User: A methionine in a loop of ecotin from Campylobacter ureolyticus lies against both the strands and a helix of an 86-residue minibinder. What does the site around it want from a binder?

The target is: MRFILGFLIMTSTIFGFDTSIFPKTENGEKQVILTLKSLENEDEYLVKVFFGKEMMLDCNAHSFMGLNLEKKILQGYGYEYFKLSGSDEIASTMMLCSEPKKLSFLSFDPNLIVRYNSNYPLVFYVPIDFSVKYEVFKKVESKILN

The starting binder is: QRRIVILPGPPFGFKIFRLPPGEEMSEEEKRRRREEAEESGEFRYESEEEAEEALREALSDLPPEMVEKALEFLRRERRELLRALQ

The predicted pose of the binder on its target:
Amino acid sequence: MRFILGFLIMTSTIFGFDTSIFPKTENGEKQVILTLKSLENEDEYLVKVFFGKEMMLDCNAHSFMGLNLEKKILQGYGYEYFKLSGSDEIASTMMLCSEPKKLSFLSFDPNLIVRYNSNYPLVFYVPIDFSVKYEVFKKVESKILN
Amino acid sequence: QRRIVILPGPPFGFKIFRLPPGEEMSEEEKRRRREEAEESGEFRYESEEEAEEALREALSDLPPEMVEKALEFLRRERRELLRALQ
Repeated sequence: MRFILGFLIMTSTIFGFDTSIFPKTENGEKQVILTLKSLENEDEYLVKVFFGKEMMLDCNAHSFMGLNLEKKILQGYGYEYFKLSGSDEIASTMMLCSEPKKLSFLSFDPNLIVRYNSNYPLVFYVPIDFSVKYEVFKKVESKILN
Repeated sequence: QRRIVILPGPPFGFKIFRLPPGEEMSEEEKRRRREEAEESGEFRYESEEEAEEALREALSDLPPEMVEKALEFLRRERRELLRALQ
């Protein structure tokens, strides 16, 4: 007798938050919405956000030079949203590389760190060829020193 | 997109190559330019402050914030080079 272990794949889709109140995208821009799943004790978590794109890169160091992140407030609602702007010009080092280029994610770190909040999405406006990356951090220790 | 290629040198040297949009430097071109830089002896400086002033001048046509990012990149890569020599 064989038991077939079935597992339920649960997809979380959040409906009901009306993103139409946010501004329309401009040409060459897209809206990216980050909706976090609900967790117990959300106040123990932080979210750090990065922006970047996949590129074929060699062994050198690479860095975006002209990107800026603007924090904006949606007038009349008080919700925050973010806009990535500026140029995607890249600085690099000039080492001789023996290995071929590989597909890499080159990221810009604007030091955007926010509290974990599943009740409100994070809304980003980025150039069409950019992606949003996020990392979730949990508090592991809290001590009082005197 | 445009590329700014920085060749750091010890102790405070550097050379900058600004590439036209969409262009990249081949391995052979890198080898050639590195050899030329070593032969010329240009862009050697007596202090970190002097080198950074020269970088600001070389990039003075760019927005100030972009120039500052290029300086941060140079400082980081110089620190990595020094760490590798230990």

Reply: That methionine is target M94. The binder's first strand pairs with the backbone of target I90 and S92, its first helix lies by target M94 to C97, and its third helix covers target M65 and A91. All structures here are computed, and every outcome is a prediction from a modeled interface, not a measurement.

User: The first round is V5K. Binder V5, in the first strand, rests on target M94. What happens?

Reply: The rank is about the same, so the start remains the working design. Lysine keeps the contact and hydrogen bonds to target S92, with no evident gain.

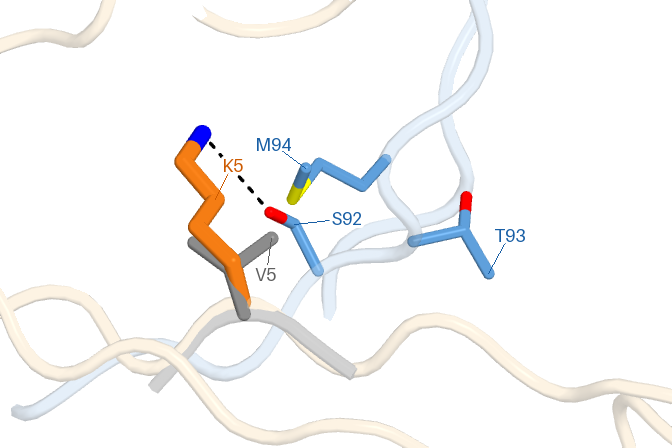
V5K beside target S92, T93 and M94, with the old side chain gray, the new one orange and target residues blue. Throughout, dashed lines are the polar contacts of just the one model drawn; the description keeps to bonds found in a majority of the models.

User: What about E24R? Binder E24, in a loop, forms a salt bridge with target K101.

Reply: It ranks far worse, and no reliable bound arrangement emerges. The likely cause is that attraction to the lysine turns into repulsion.

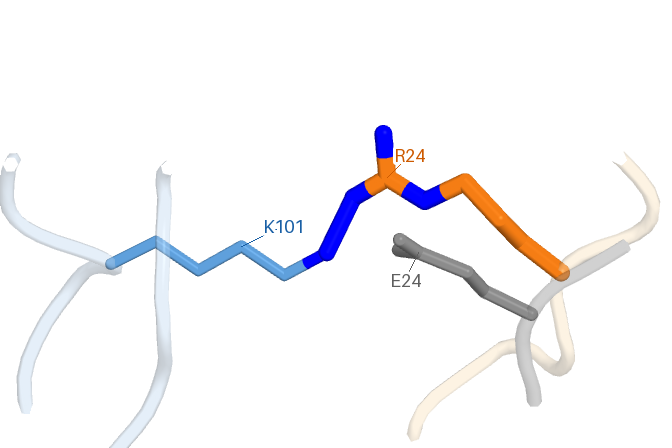
E24R near target K101.

User: Next come V5L and K69R. Binder V5 touches target M94, and binder K69, in the third helix, touches target M65.

Reply: The pair comes out ahead in the prediction and becomes the working design. Leucine stays on target M94, while arginine hydrogen bonds to the backbone of target M65 and L67 and reaches target F108. Its branched, hydrogen-donating tip plausibly helps, though neither edit is tested alone.

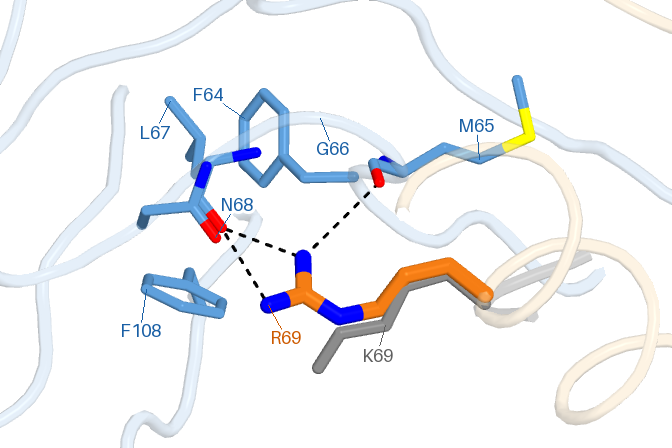
K69R with target M65, L67 and F108.

User: And Q1M? Binder Q1, at the start of the chain, bonds to the backbone of target D88 and lies against it and target I90.

Reply: The prediction hardly moves. Methionine gives up the hydrogen bond and touches target M55, perhaps an even trade.

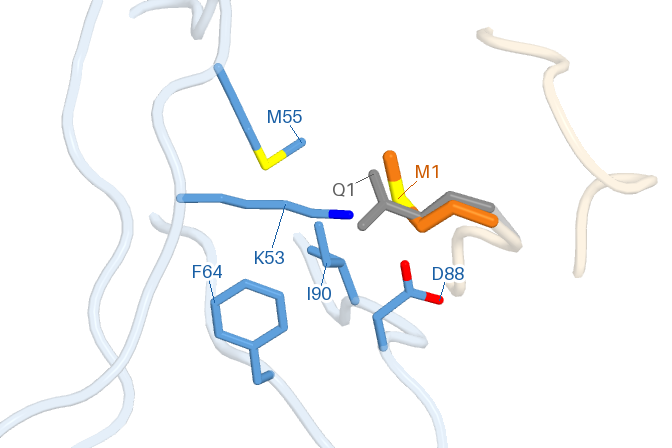
Q1M with target M55, D88 and I90.

User: Suppose Q1M comes with Y45E, at a binder loop position with no lasting target contact.

Reply: This also ranks level with the working design, so neither edit stays. Methionine again reaches target M55, and glutamate remains off the interface.

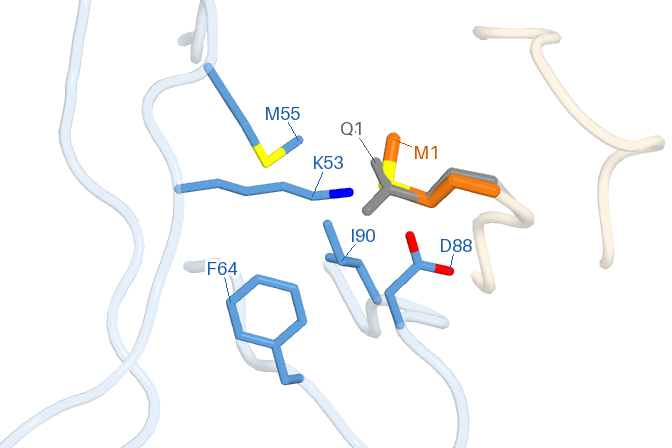
Q1M among target K53, M55, D88 and I90.

User: How about R34E with M66W? Binder R34, in the first helix, bonds to the backbone of target M94 and touches target L96. Binder M66, in the third, sits on target M65, G66 and E89.

Reply: Together they underperform heavily in silico. Glutamate loses the arginine's contacts, while tryptophan keeps the methionine's and adds target S87. Charge reversal, bulk or both could be responsible.

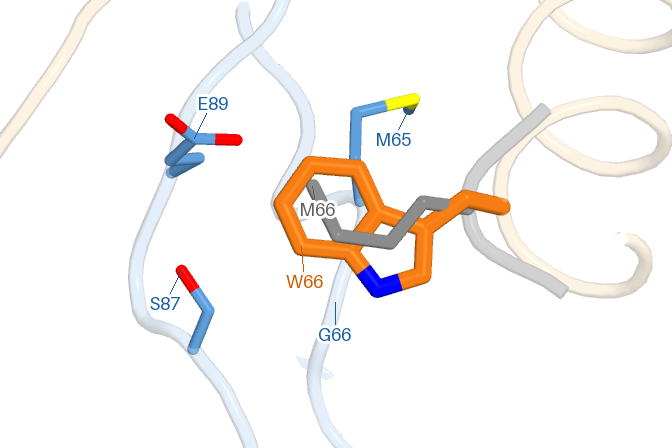
M66W with target M65, G66, S87 and E89.

User: Binder R31, in the first helix, leans on target L96. What does R31K do?

Reply: It leaves the rank essentially unchanged. Lysine leans on the same leucine, suggesting that either long side chain serves.

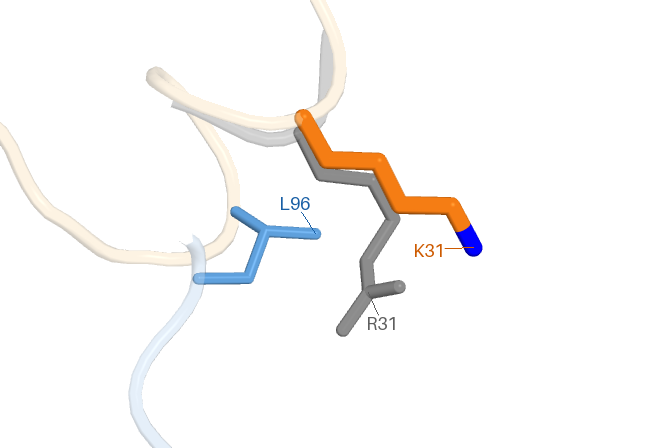
R31K beside target L96.

User: Binder F73, in the third helix, nestles among target A61, S63, A91, S92 and T93. How does F73L fare?

Reply: It is predicted to bind far worse. Leucine loses target S63 while keeping the other neighbors, so it probably fills this patch less completely than a broad, flat ring.

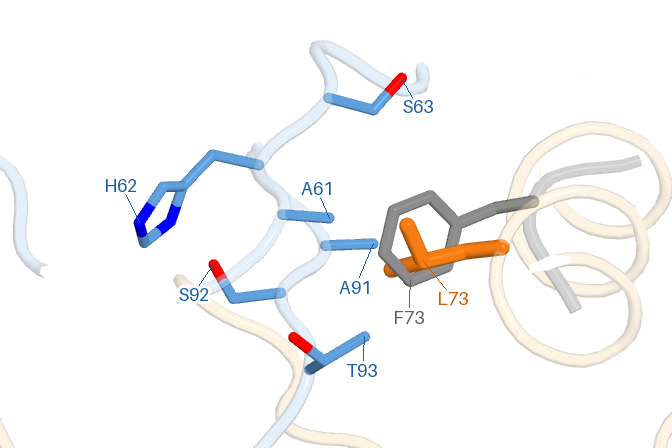
F73L with target A61, S63, A91, S92 and T93.

User: This round pairs Q1N with K30R. Binder Q1 contacts target D88 and I90. Binder K30, in the first helix, forms a salt bridge with target D58 and touches target M94.

Reply: The variant ranks lower. The shorter asparagine loses target I90, while arginine keeps the lysine's contacts and bonds to the backbone of target M95. Lost packing or a bulkier charged group might explain it.

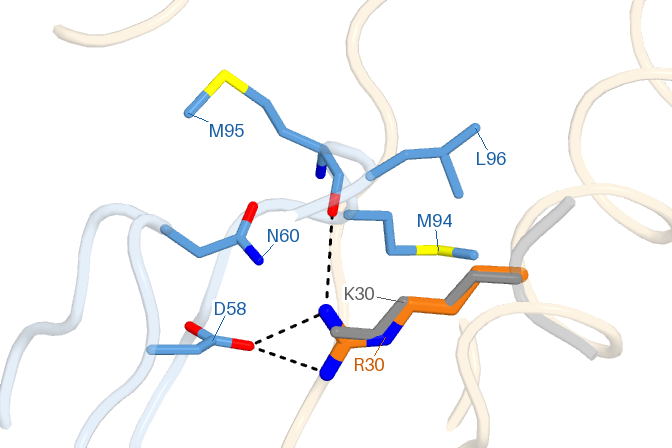
K30R with target D58, M94 and M95.

User: What of L7Y with R34I? Binder L7, in the first strand, touches target M94, whose backbone binder R34 bonds to while lying on target L96.

Reply: The result is roughly a tie. Tyrosine stays on target M94, and isoleucine keeps only target L96. The arginine's hydrogen bond therefore seems dispensable, unless tyrosine compensates.

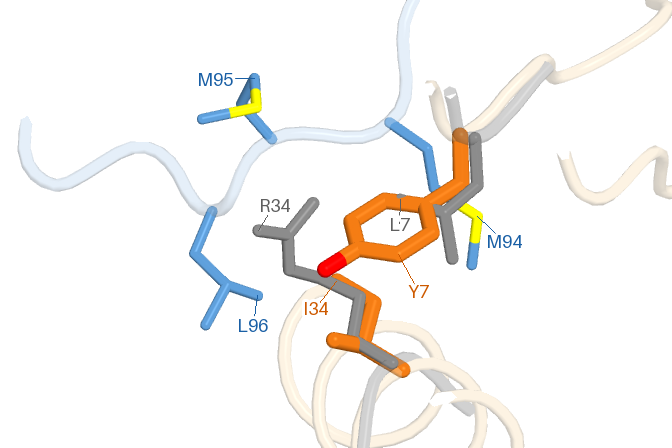
R34I and L7Y around target M94, M95 and L96.

User: Now take K30H and F73Y, changing the lysine paired with target D58 and the ring beside target A61 and A91.

Reply: They come out far behind in the prediction, with no dependable placement on the target. Mostly neutral histidine may lose the salt bridge, and tyrosine's hydroxyl may crowd the patch, but the effects cannot be separated.

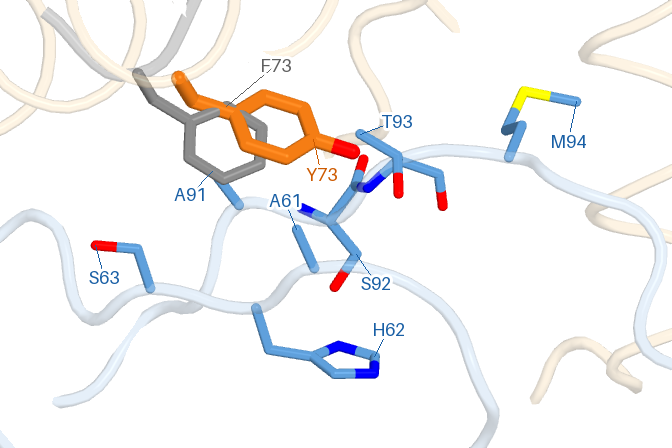
F73Y laid onto the earlier design's pose, with target A61, S63, A91 and T93.

User: Binder I6, in the first strand, pairs backbone to backbone with target S92. What follows from I6K?

Reply: It ranks far lower, and the complex cannot be modeled with confidence. The backbone bond does not explain this, since lysine can make it too. Isoleucine may instead support the strand through its branched, nonpolar shape.

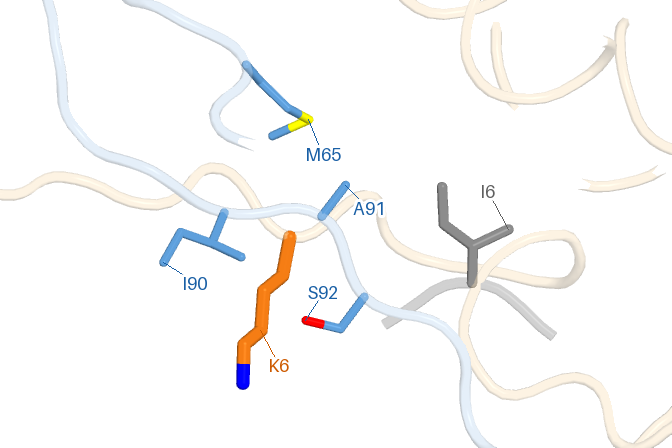
I6K laid onto the earlier design's pose, with target M65, I90, A91 and S92.

User: And M66Y alone, where the binder's methionine lies over target M65, G66 and E89?

Reply: That underperforms in silico. Tyrosine gains a hydrogen bond to target E89 but leaves target G66. A flexible chain may follow this surface better than a rigid ring, which also fits the tryptophan round.

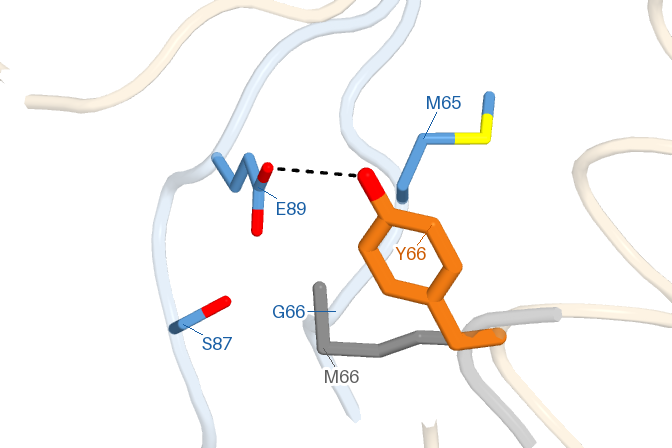
M66Y with target M65, G66 and E89.

User: R3M and L5P both change the first strand. In the working design, binder R3 hydrogen bonds to target H62, and binder L5 touches target M94.

Reply: The pair is predicted to bind worse. Methionine lies against target H62 and I90 without the hydrogen bond, and proline still meets target M94. Either the lost bond or proline's poor fit in strands could account for it.

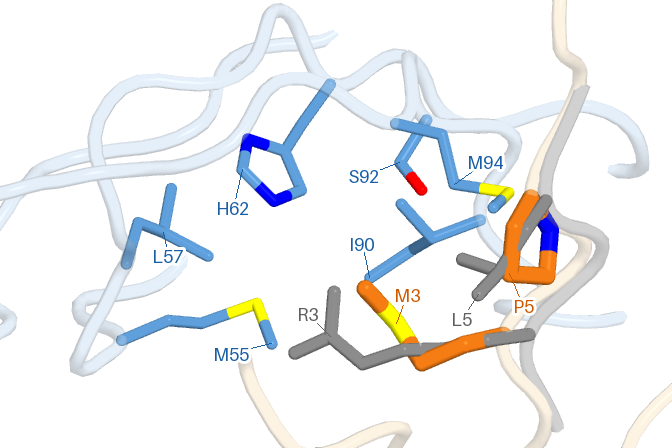
R3M and L5P with target H62, I90, S92 and M94.

User: Consider R33G with F73R. Binder R33, in the first helix, only grazes target M94, while binder F73 occupies the patch around target A61 and A91.

Reply: This variant ranks far worse and yields no trustworthy bound structure. Arginine puts a charge on a mostly uncharged surface, and glycine can loosen a helix, so either edit may contribute.

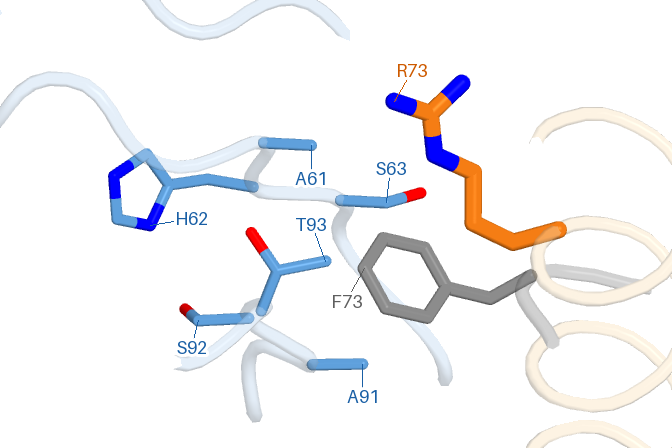
F73R laid onto the earlier design's pose, with target A61, S63, A91 and T93.

User: What about L7Q, replacing a first-strand binder leucine that rests on target M94?

Reply: It outperforms the working design in silico and is carried forward. Glutamine still lies against target M94 and now hydrogen bonds to its backbone. The gain likely comes from adding a polar anchor while preserving the packing.

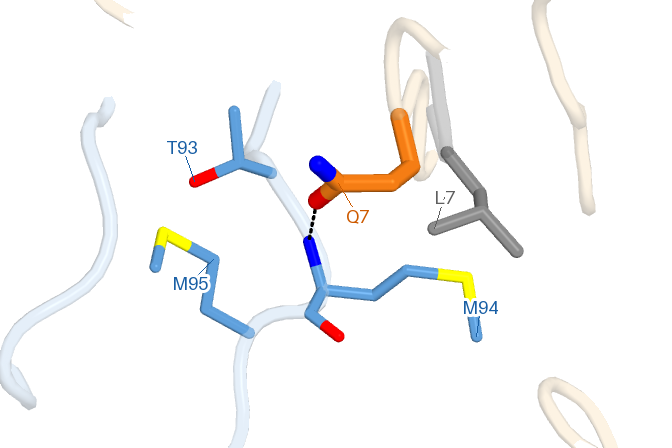
L7Q beside target T93, M94 and M95.

User: How does Q1M do on this working design, where binder Q1 hydrogen bonds to target D88 and touches target I90?

Reply: It makes little difference to the rank, so glutamine stays. As before, methionine exchanges the hydrogen bond for contact with target M55.

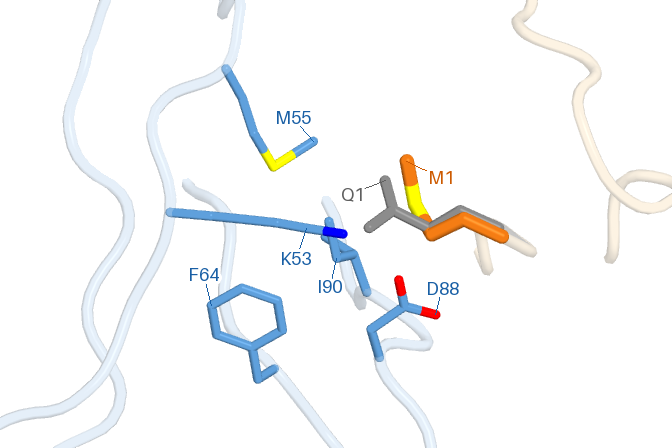
Q1M near target M55, D88 and I90.

User: And Q7R with K30Q? Binder Q7 bonds to the backbone of target M94, and binder K30 pairs with target D58.

Reply: They come out far behind in the prediction. Both new side chains touch target M94, but the hydrogen bond and salt bridge are gone. Binder E27 and R34 also lose their bonds to the backbone of target C97 and M94, respectively. The hold on this loop probably loosens, though neither edit can be singled out.

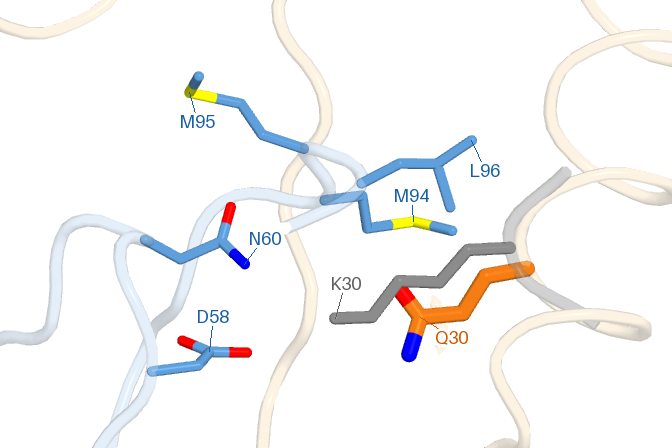
K30Q with target D58, M94 and M95.

User: Binder P11 sits in a loop without persistent target contact. What does P11G do?

Reply: It ranks about the same and is not kept. Glycine likewise stays clear of the target.

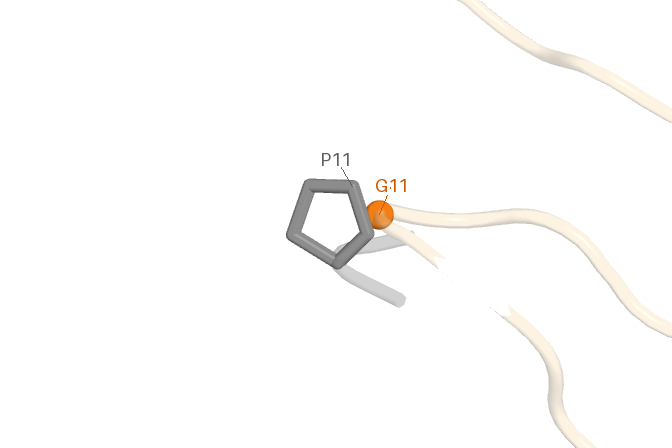
P11G, with no target residue close enough to be drawn.

User: Which design is best overall, and what does this target want?

Reply: The best carries V5L, L7Q and K69R. It ranks far better than the start, and its interface is modeled with confidence.

Its sequence is: QRRILIQPGPPFGFKIFRLPPGEEMSEEEKRRRREEAEESGEFRYESEEEAEEALREALSDLPPEMVERALEFLRRERRELLRALQ

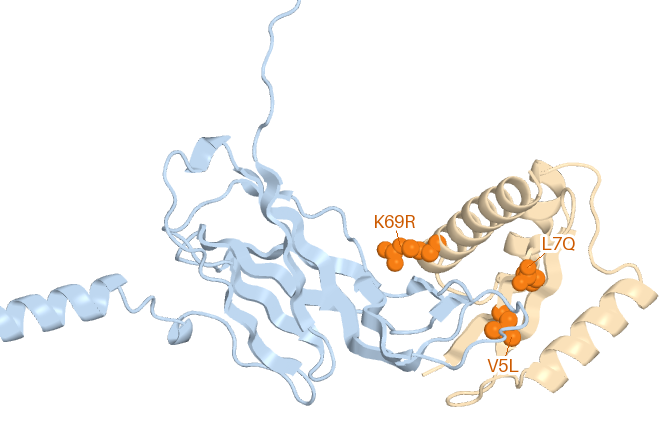
The whole final complex, with the target pale blue, the binder pale orange and the side chains that differ from the start as orange spheres.

The predictions favor a binder strand paired with target I90 and S92, with nonpolar isoleucine at binder position 6 and a ring of side chains around target M94. There, binder L5 supplies packing, and binder Q7 both packs and bonds to the target backbone. On the third helix, they favor phenylalanine at 73 over target A61 and A91, flexible methionine at 66, and probably arginine at 69, reaching the backbone of target M65 and L67. They also favor complementary charges, with binder E24 facing target K101 and binder K30 facing target D58, though the evidence for K30 comes only from paired edits.

They disfavor a positive charge at binder position 6 or 24, leucine at 73 and an aromatic ring at 66. Paired edits also cast doubt on proline in the first strand, glutamate at 34, and tyrosine or arginine at 73. Binder positions 11, 31 and 45 appear to tolerate the edits tried.